Side-chain replacements in a minibinder against a GPW/gp25 family protein

The target is a GPW/gp25 family protein from Eubacteriales, or possibly one domain of it: MAQEIKFPPRLDAAAGFAETDEAEQIRQSVRLILLTNVGERPMRPEFGSRIRQYLFEPMNETTRQLLKQEVVGALTRWEPRIRELEVETDTGGLRAGLLRLDIRYVVRATGAPDRLDVALSGEA

The starting design is a 64-residue minibinder: SEYNKFYDKLLEKYFKKVDALEKEYEKSGPKSEKEYNERLEALAEEFSKELNEFKKKLKKKKKQ

Co-folded model of the target and the binder:
Amino acid sequence: MAQEIKFPPRLDAAAGFAETDEAEQIRQSVRLILLTNVGERPMRPEFGSRIRQYLFEPMNETTRQLLKQEVVGALTRWEPRIRELEVETDTGGLRAGLLRLDIRYVVRATGAPDRLDVALSGEA
Amino acid sequence: SEYNKFYDKLLEKYFKKVDALEKEYEKSGPKSEKEYNERLEALAEEFSKELNEFKKKLKKKKKQ
Repeated sequence: MAQEIKFPPRLDAAAGFAETDEAEQIRQSVRLILLTNVGERPMRPEFGSRIRQYLFEPMNETTRQLLKQEVVGALTRWEPRIRELEVETDTGGLRAGLLRLDIRYVVRATGAPDRLDVALSGEA
Repeated sequence: SEYNKFYDKLLEKYFKKVDALEKEYEKSGPKSEKEYNERLEALAEEFSKELNEFKKKLKKKKKQ
């Protein structure tokens, strides 16, 4: 399993589509980083994040800030093609085991803003 | 491809520098979190600049 997945994910650049492919590569990479638990990949045990543990925490302001810090730290460490990360959390679904993150960033190569919604469920 | 070979090598170089940075700051504790973040940002910027320069070289070669 871990040996079959390159880290972080990459796609071969296609002629004429490199910038479009890069934005999608980045979105896939961001999703992978956040949805992979630290320790889950034996070959790269530090890869991923610890955000899934927040599904089981009371969500007060302190915990919300720690969650944001974990997201920013994981993405900054593992996805060097982005900057100016802004993270908002939607914890209205935590009672149902759902955590939603609104991830916004700037692609370094183009200066273009982009965004991604990431959802985590306790049914994992 | 020539791009994938460059990307893989550049990414491995980046990860080695990040690993070294983290080992340095494990012994310092959290007192230098701002400095750690600034240095990590610099490494990411270096990576992106080098990758972008290589992509531009590849596009110029295709136009020639």

The site centres on target Thr76, Arg77 and Trp78, at the end of a helix, and Pro80 and Arg81 in the loop that follows. Target Arg108 lies on another loop, and Arg10, Arg44 and Glu22 are also within reach of the binder's two helices. All structures and outcomes here are computed, not measured. Each step is compared with the baseline, meaning the best design so far.

Step 1. Y3H+F47Q+N52D changes both binder helices. Tyr3 in helix 1 has no consistent partner, while in helix 2 Phe47 rests against target Pro80 and Arg81 and Asn52 grazes target Ala109. Predicted binding is far worse than that of the baseline, so the set is dropped. The variant cannot be placed reliably on the target. Losing the Phe47 ring is a plausible cause, but the three replacements are not tested separately.

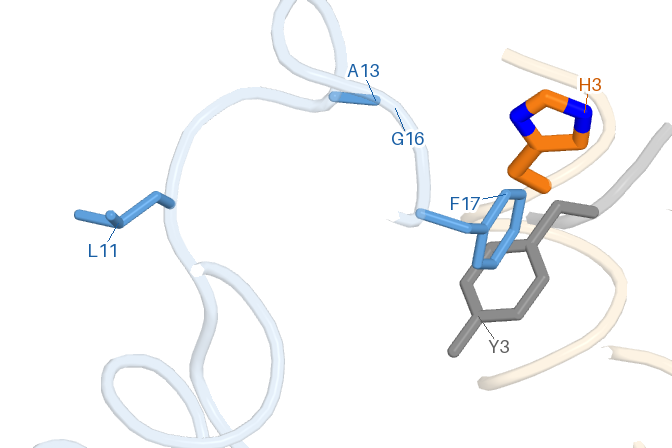
Y3H is shown with target Leu11, Ala13, Gly16 and Phe17, with the old side chain gray, the new one orange and target residues blue. These views use one predicted model apiece and draw its polar contacts as dashes; a bond that most other predictions lack is treated as absent in the text.

Step 2. S1N replaces the binder's first residue, a loop serine with no lasting hold on the target. Computed binding is about flat, and the baseline stays. Asn1 finds no partner either, which probably explains why the swap matters so little.

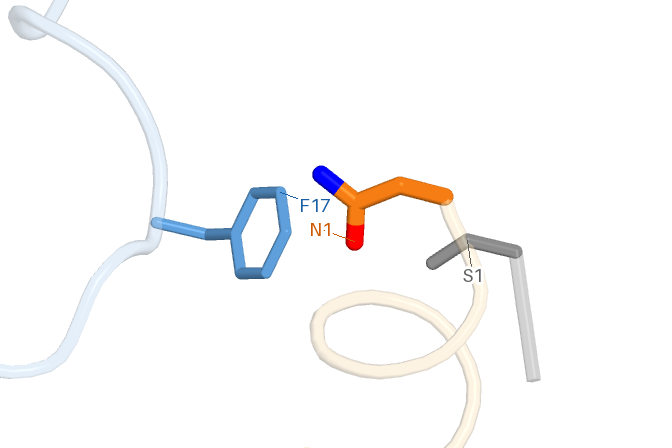
S1N is shown with target Phe17.

Step 3. E12D+L40G+E45I alters binder Glu12 in helix 1, which forms a salt bridge with target Arg44, and two helix 2 residues: Leu40, lying against target Thr76, and Glu45, just reaching target Arg108. Predicted affinity goes sharply down, and none of these is kept. No dependable bound arrangement emerges. Glycine removes the leucine's packing surface and tends to destabilize helices, while the shorter aspartate may fall short of Arg44, so several causes are possible.

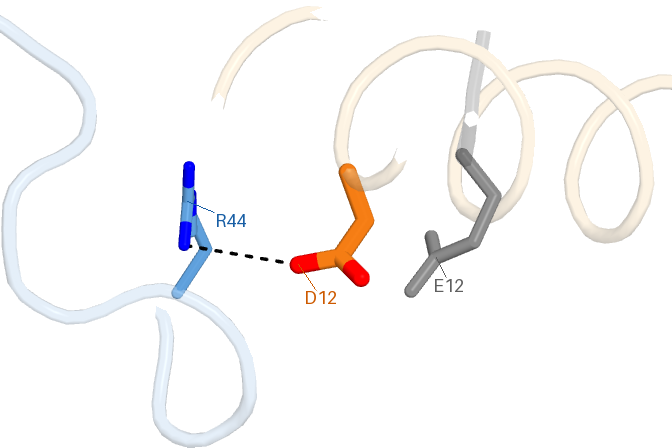
E12D is shown with target Arg44.

Step 4. E12L+A44P+F47Y replaces the binder's partner for target Arg44, along with helix 2 residues Ala44, which sits on target Pro80, and Phe47, which covers Pro80 and Arg81. Relative to the baseline, the set greatly lowers expected affinity and is discarded. Where this variant would sit is uncertain. Proline is a natural suspect, since it lacks the backbone amide hydrogen that a mid-helix residue needs, but the lost charge and added hydroxyl could also contribute.

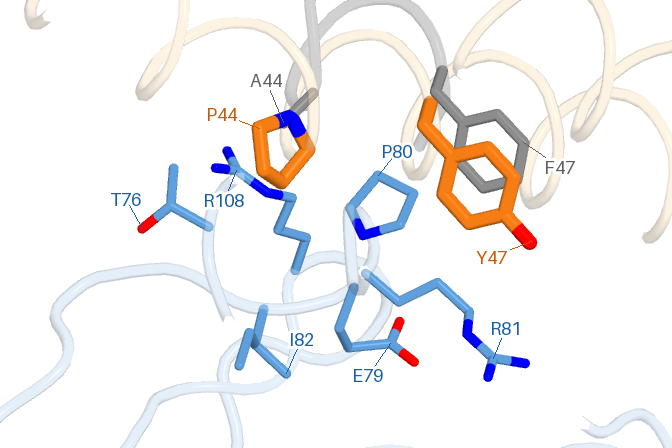
A44P+F47Y is laid onto the earlier design's pose, with target Thr76, Glu79, Pro80, Arg81, Ile82 and Arg108.

Step 5. K59H sits near the end of binder helix 2, where Lys59 only brushes target Glu19. The variant roughly matches the baseline in predicted binding and is not adopted. His59 makes no persistent contact, which suggests that the lysine's glancing one contributes little.

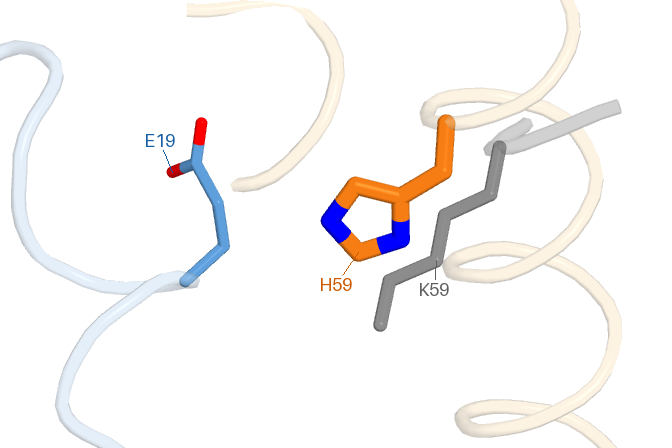
K59H is shown with target Glu19.

Step 6. E12D+L40A+E45L returns to binder Glu12, paired with target Arg44, Leu40, resting on target Thr76, and Glu45, at the fringe of target Arg108. The modelled complex is much looser, so the baseline stands. The new contacts cannot be read with confidence. Alanine favors helices, yet this set fares poorly just as step 3 does, so glycine's flexibility is unlikely to be the whole explanation. Both sets shrink residue 40, shorten residue 12 and remove an acid near Arg108.

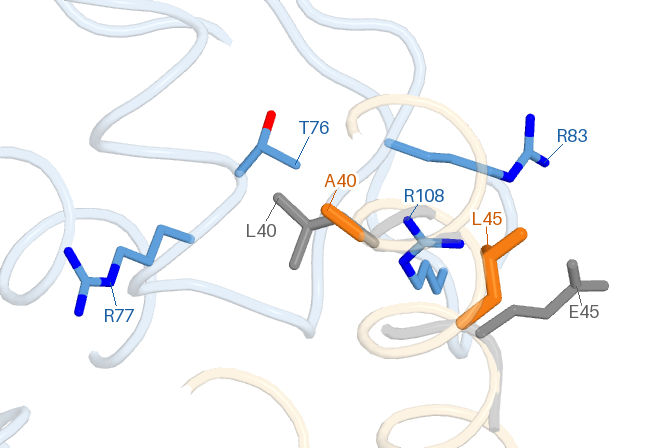
L40A+E45L is laid onto the earlier design's pose, with target Thr76, Arg77, Arg83 and Arg108.

Step 7. N37K+E41D changes neighboring turns of binder helix 2. Asn37 has no regular target contact, and Glu41 forms a salt bridge with target Arg108. Predicted binding is better, and this variant becomes the baseline. Asp41 keeps the bridge, while Lys37 stays free of the target. A shorter acid may hold the arginine with less loss of side-chain freedom, and Lys37 could steady the helix by pairing with Asp41. The contacts do not show which replacement helps.

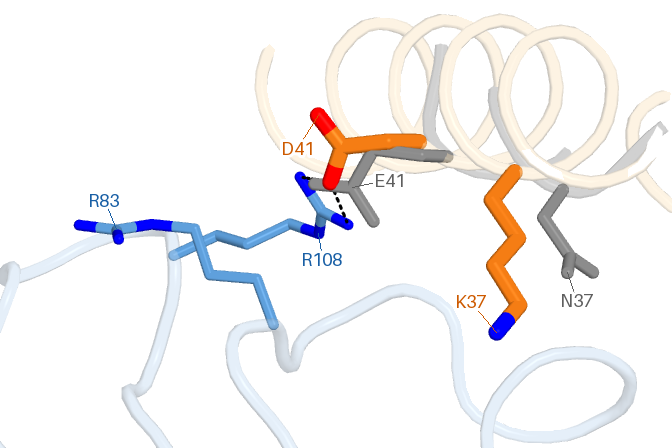
N37K+E41D is shown with target Arg83 and Arg108.

Step 8. F15Q acts on binder helix 1, where Phe15 nestles against target Phe7 and Trp78. Computed binding is far down from the baseline, and the replacement is set aside. The binder has no well-defined placement afterward. In this sequence, a flexible polar amide apparently cannot make up for the lost aromatic packing.

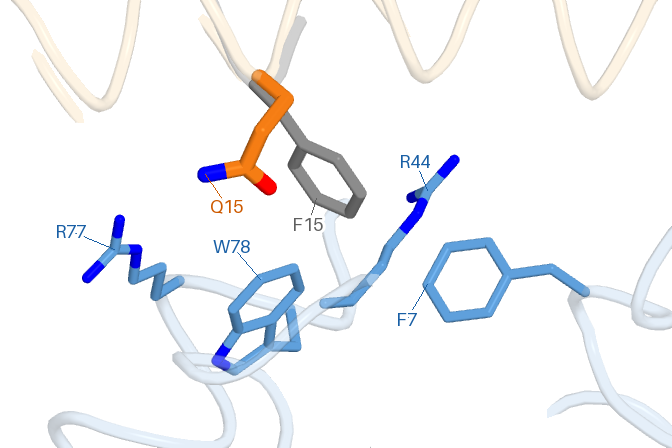
F15Q is laid onto the earlier design's pose, with target Phe7, Arg44, Arg77 and Trp78.

Step 9. E45Q+F47Y makes two conservative replacements in binder helix 2. In the current baseline Glu45 forms a salt bridge with target Arg108, and Phe47 lies over target Pro80 and Arg81. Predicted affinity falls steeply, so neither is kept. Gln45 still hydrogen-bonds to Arg108, and Tyr47 meets the same two residues as before. Trading a charge pair for a neutral hydrogen bond may be costly, as may partly burying a hydroxyl, but the two effects cannot be separated here.

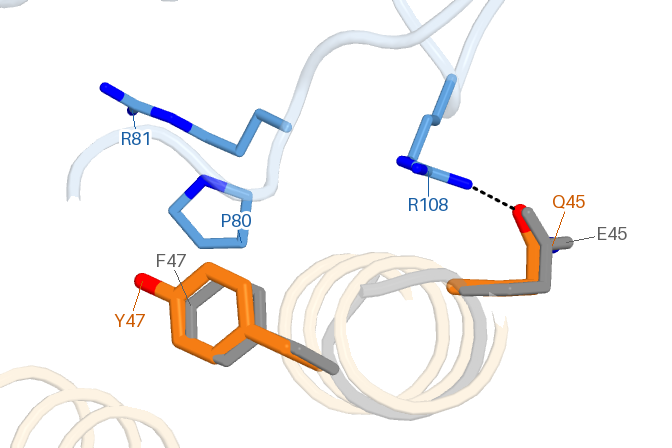
E45Q+F47Y is shown with target Pro80, Arg81 and Arg108.

Step 10. D8A removes an acid from binder helix 1 that, in this baseline, only skims target Pro8. Expected affinity stays about level, and the baseline is unchanged. Ala8 has no stable contact, and the binder shifts so that its Phe15 leaves target Phe7 and leans on target Arg44. The aspartate appears dispensable here.

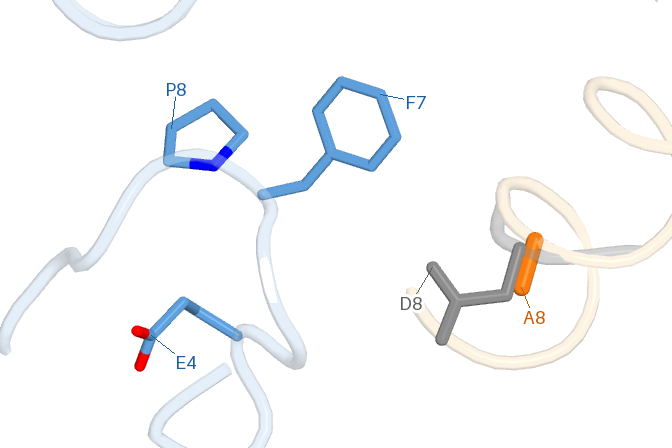
D8A is shown with target Glu4, Phe7 and Pro8.

Step 11. F15W+V18T+E45Q involves binder Phe15, set against target Phe7 and Trp78, its helix 1 neighbor Val18, lightly touching target Arg77, and Glu45, bridged to target Arg108. The set is predicted to underperform the baseline by a wide margin and is dropped. It yields no trustworthy bound structure. Tryptophan may be too bulky, and threonine is more polar than valine. E45Q is shared with step 9, which casts suspicion on the lost charge without proving the point.

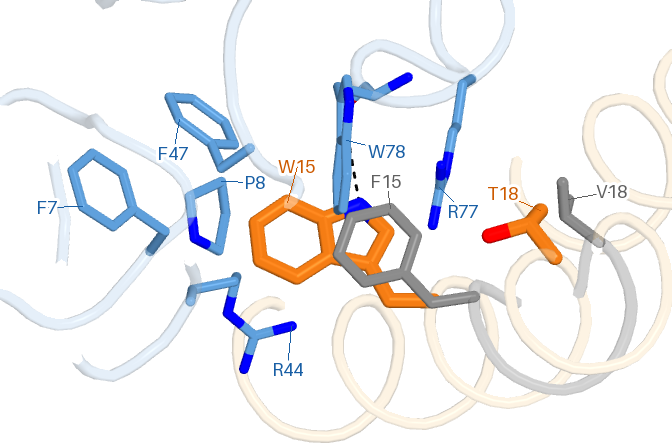
F15W+V18T is shown with target Phe7, Pro8, Arg44, Phe47, Arg77 and Trp78.

Step 12. L11M replaces a leucine in binder helix 1 that presses on target Pro80. The complex is predicted to be tighter, and Met11 joins the baseline. It still covers Pro80, but other binder residues adjust: Tyr7 gains a hydrogen bond to target Arg81, Tyr14 gains one to the backbone of target Arg77, and Phe15 picks up target Arg44. Binder Glu22 loses its salt bridge to Arg77. The unbranched, flexible methionine may let helix 1 settle more favorably while preserving the hydrophobic contact.

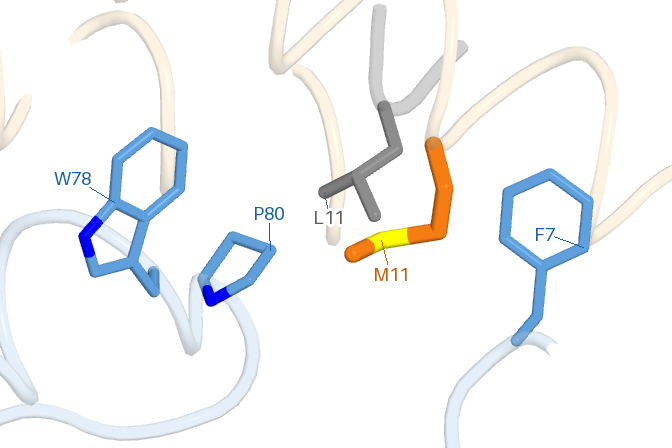
L11M is shown with target Phe7, Trp78 and Pro80.

Step 13. N4R changes a residue early in binder helix 1, where Asn4 now lies against target Arg10. Modelled binding is on par with the baseline, which is retained. Arg4 puts a positive charge close to Arg10, and binder Asp19 loses a salt bridge to target Arg77. Both look unfavorable, so the contacts do not explain the even result.

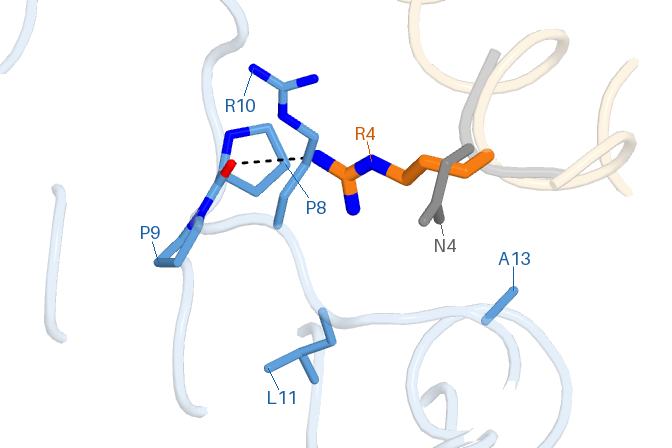
N4R is shown with target Pro8, Pro9, Arg10, Leu11 and Ala13.

Step 14. N4Q+L40F+L58D affects binder Asn4, next to target Arg10, Leu40, on target Thr76, and Leu58, a helix 2 residue without a regular target partner. Predicted binding drops a long way, and the set is not carried forward. The variant's position on the target is unresolved. Phenylalanine may crowd Thr76, or aspartate at 58 may weaken the binder's own fold, since it is charged and a poorer helix former than leucine.

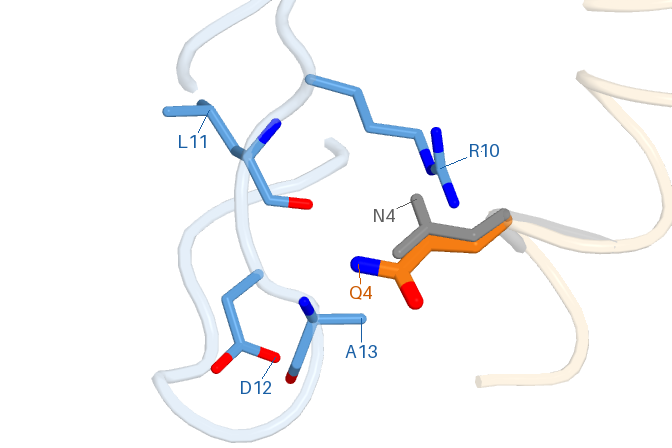
N4Q is laid onto the earlier design's pose, with target Arg10, Leu11, Asp12 and Ala13.

Step 15. Y7D replaces a tyrosine in binder helix 1 that both lies along target Arg81 and hydrogen-bonds to it. Computed affinity is much lower, so Tyr7 stays. Asp7 makes no sustained contact, and binder Glu22 switches from packing against target Arg77 to a salt bridge with it. An acid might seem a natural partner for Arg81, but aspartate is probably too short to reach it and offers none of the ring's flat surface.

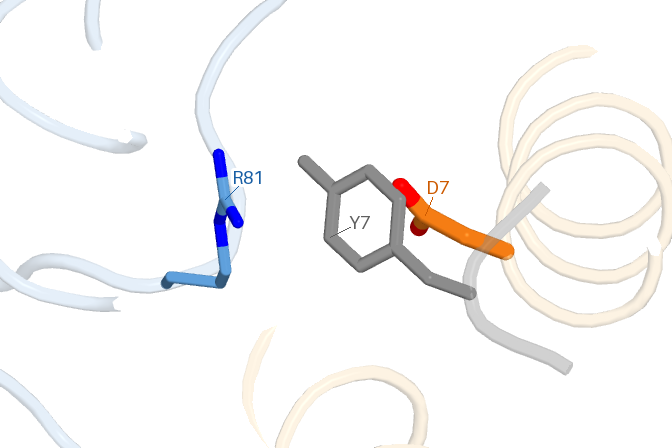
Y7D is shown with target Arg81.

Step 16. E22Q+S48P changes binder Glu22 in helix 1, which leans on target Arg77, and Ser48 in helix 2, which sits against target Arg108. The pair strongly lowers predicted affinity, leaving the baseline in place. No convincing complex is obtained. As in step 4, a proline probably distorts helix 2 where it faces the target, although removing a negative charge beside Arg77 may add to the loss.

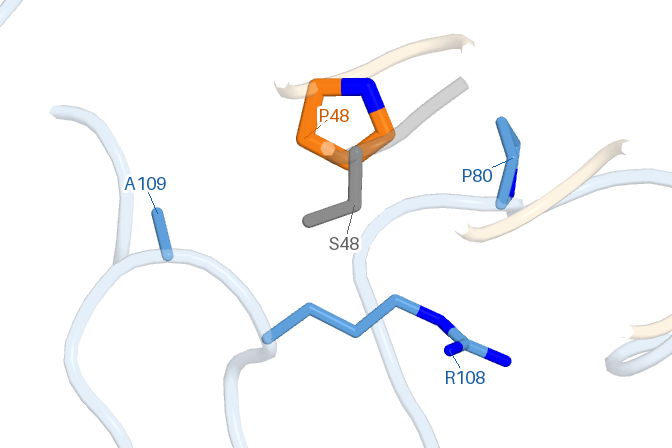
S48P is shown with target Pro80, Arg108 and Ala109.

Step 17. D8A+Y14H+F15Q lies entirely in binder helix 1. In this baseline Asp8 forms a salt bridge with target Arg10, Tyr14 touches target Pro80 and hydrogen-bonds to the Arg77 backbone, and Phe15 rests on target Arg44 and Trp78. The set outperforms the baseline in predicted binding and is adopted. Ala8 has no steady partner, and His14 keeps the Pro80 contact. Gln15 lies against Trp78 and hydrogen-bonds to both the backbone and side chain of Arg77, while binder Glu22 trades its packing on Arg77 for a salt bridge. Alone, F15Q is a large predicted loss and D8A is neutral, so context evidently matters. The smaller His14 may let Gln15 take over the backbone hydrogen bond, but Met11 is also new since those steps, and no single replacement can take the credit.

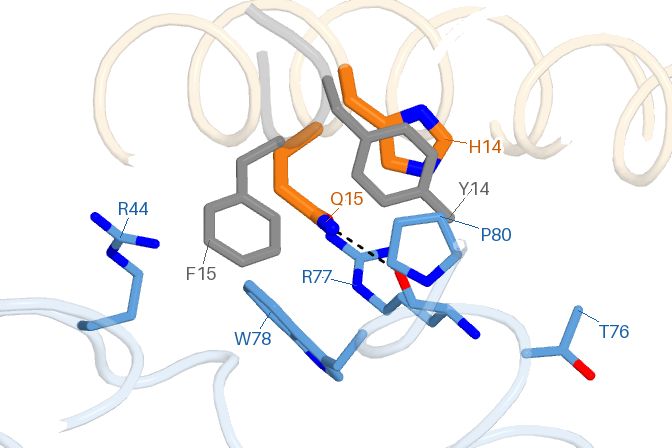
Y14H+F15Q is shown with target Arg44, Thr76, Arg77, Trp78 and Pro80.

The best design overall comes from step 17 and carries D8A+L11M+Y14H+F15Q+N37K+E41D. It is predicted to bind far better than the starting design, with a confidently modelled interface.

Final sequence: SEYNKFYAKLMEKHQKKVDALEKEYEKSGPKSEKEYKERLDALAEEFSKELNEFKKKLKKKKKQ

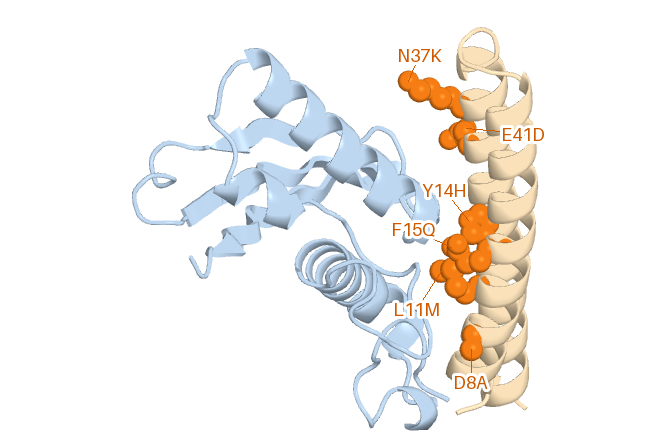
The whole final complex is shown with the target pale blue, the binder pale orange and the side chains that differ from the start as orange spheres.

So what does this target want from a binder? The predictions favor close packing around target Pro80 and Arg81. Binder Met11, His14, Ala44 and Phe47 surround the proline, while Tyr7, Phe47 and Leu51 lie against the arginine. Single replacements support methionine over leucine at 11 and tyrosine, with its ring and hydrogen bond, over aspartate at 7. Keeping Phe47, and Leu40 against target Thr76, also looks favorable, although that evidence comes only from combined replacements.

Around this core, the predictions favor acids facing the target's arginines: binder Asp19 and Glu22 for Arg77, and Asp41 and Glu45 for Arg108, with Ser48 packed alongside. Binder Lys55 supplies the opposite charge for target Glu22 and rests on target Ala18. Binder position 15 suits a side chain that can cover target Trp78, either phenylalanine or a hydrogen-bonding glutamine, the latter favored here only in the company of Ala8, Met11 and His14.

Binder positions 1, 4, 8 and 59 tolerate the single replacements tried. The predictions disfavor sets that put proline into helix 2, make residue 40 much smaller or bulkier, give residue 47 a polar group, or take the negative charge from residue 45.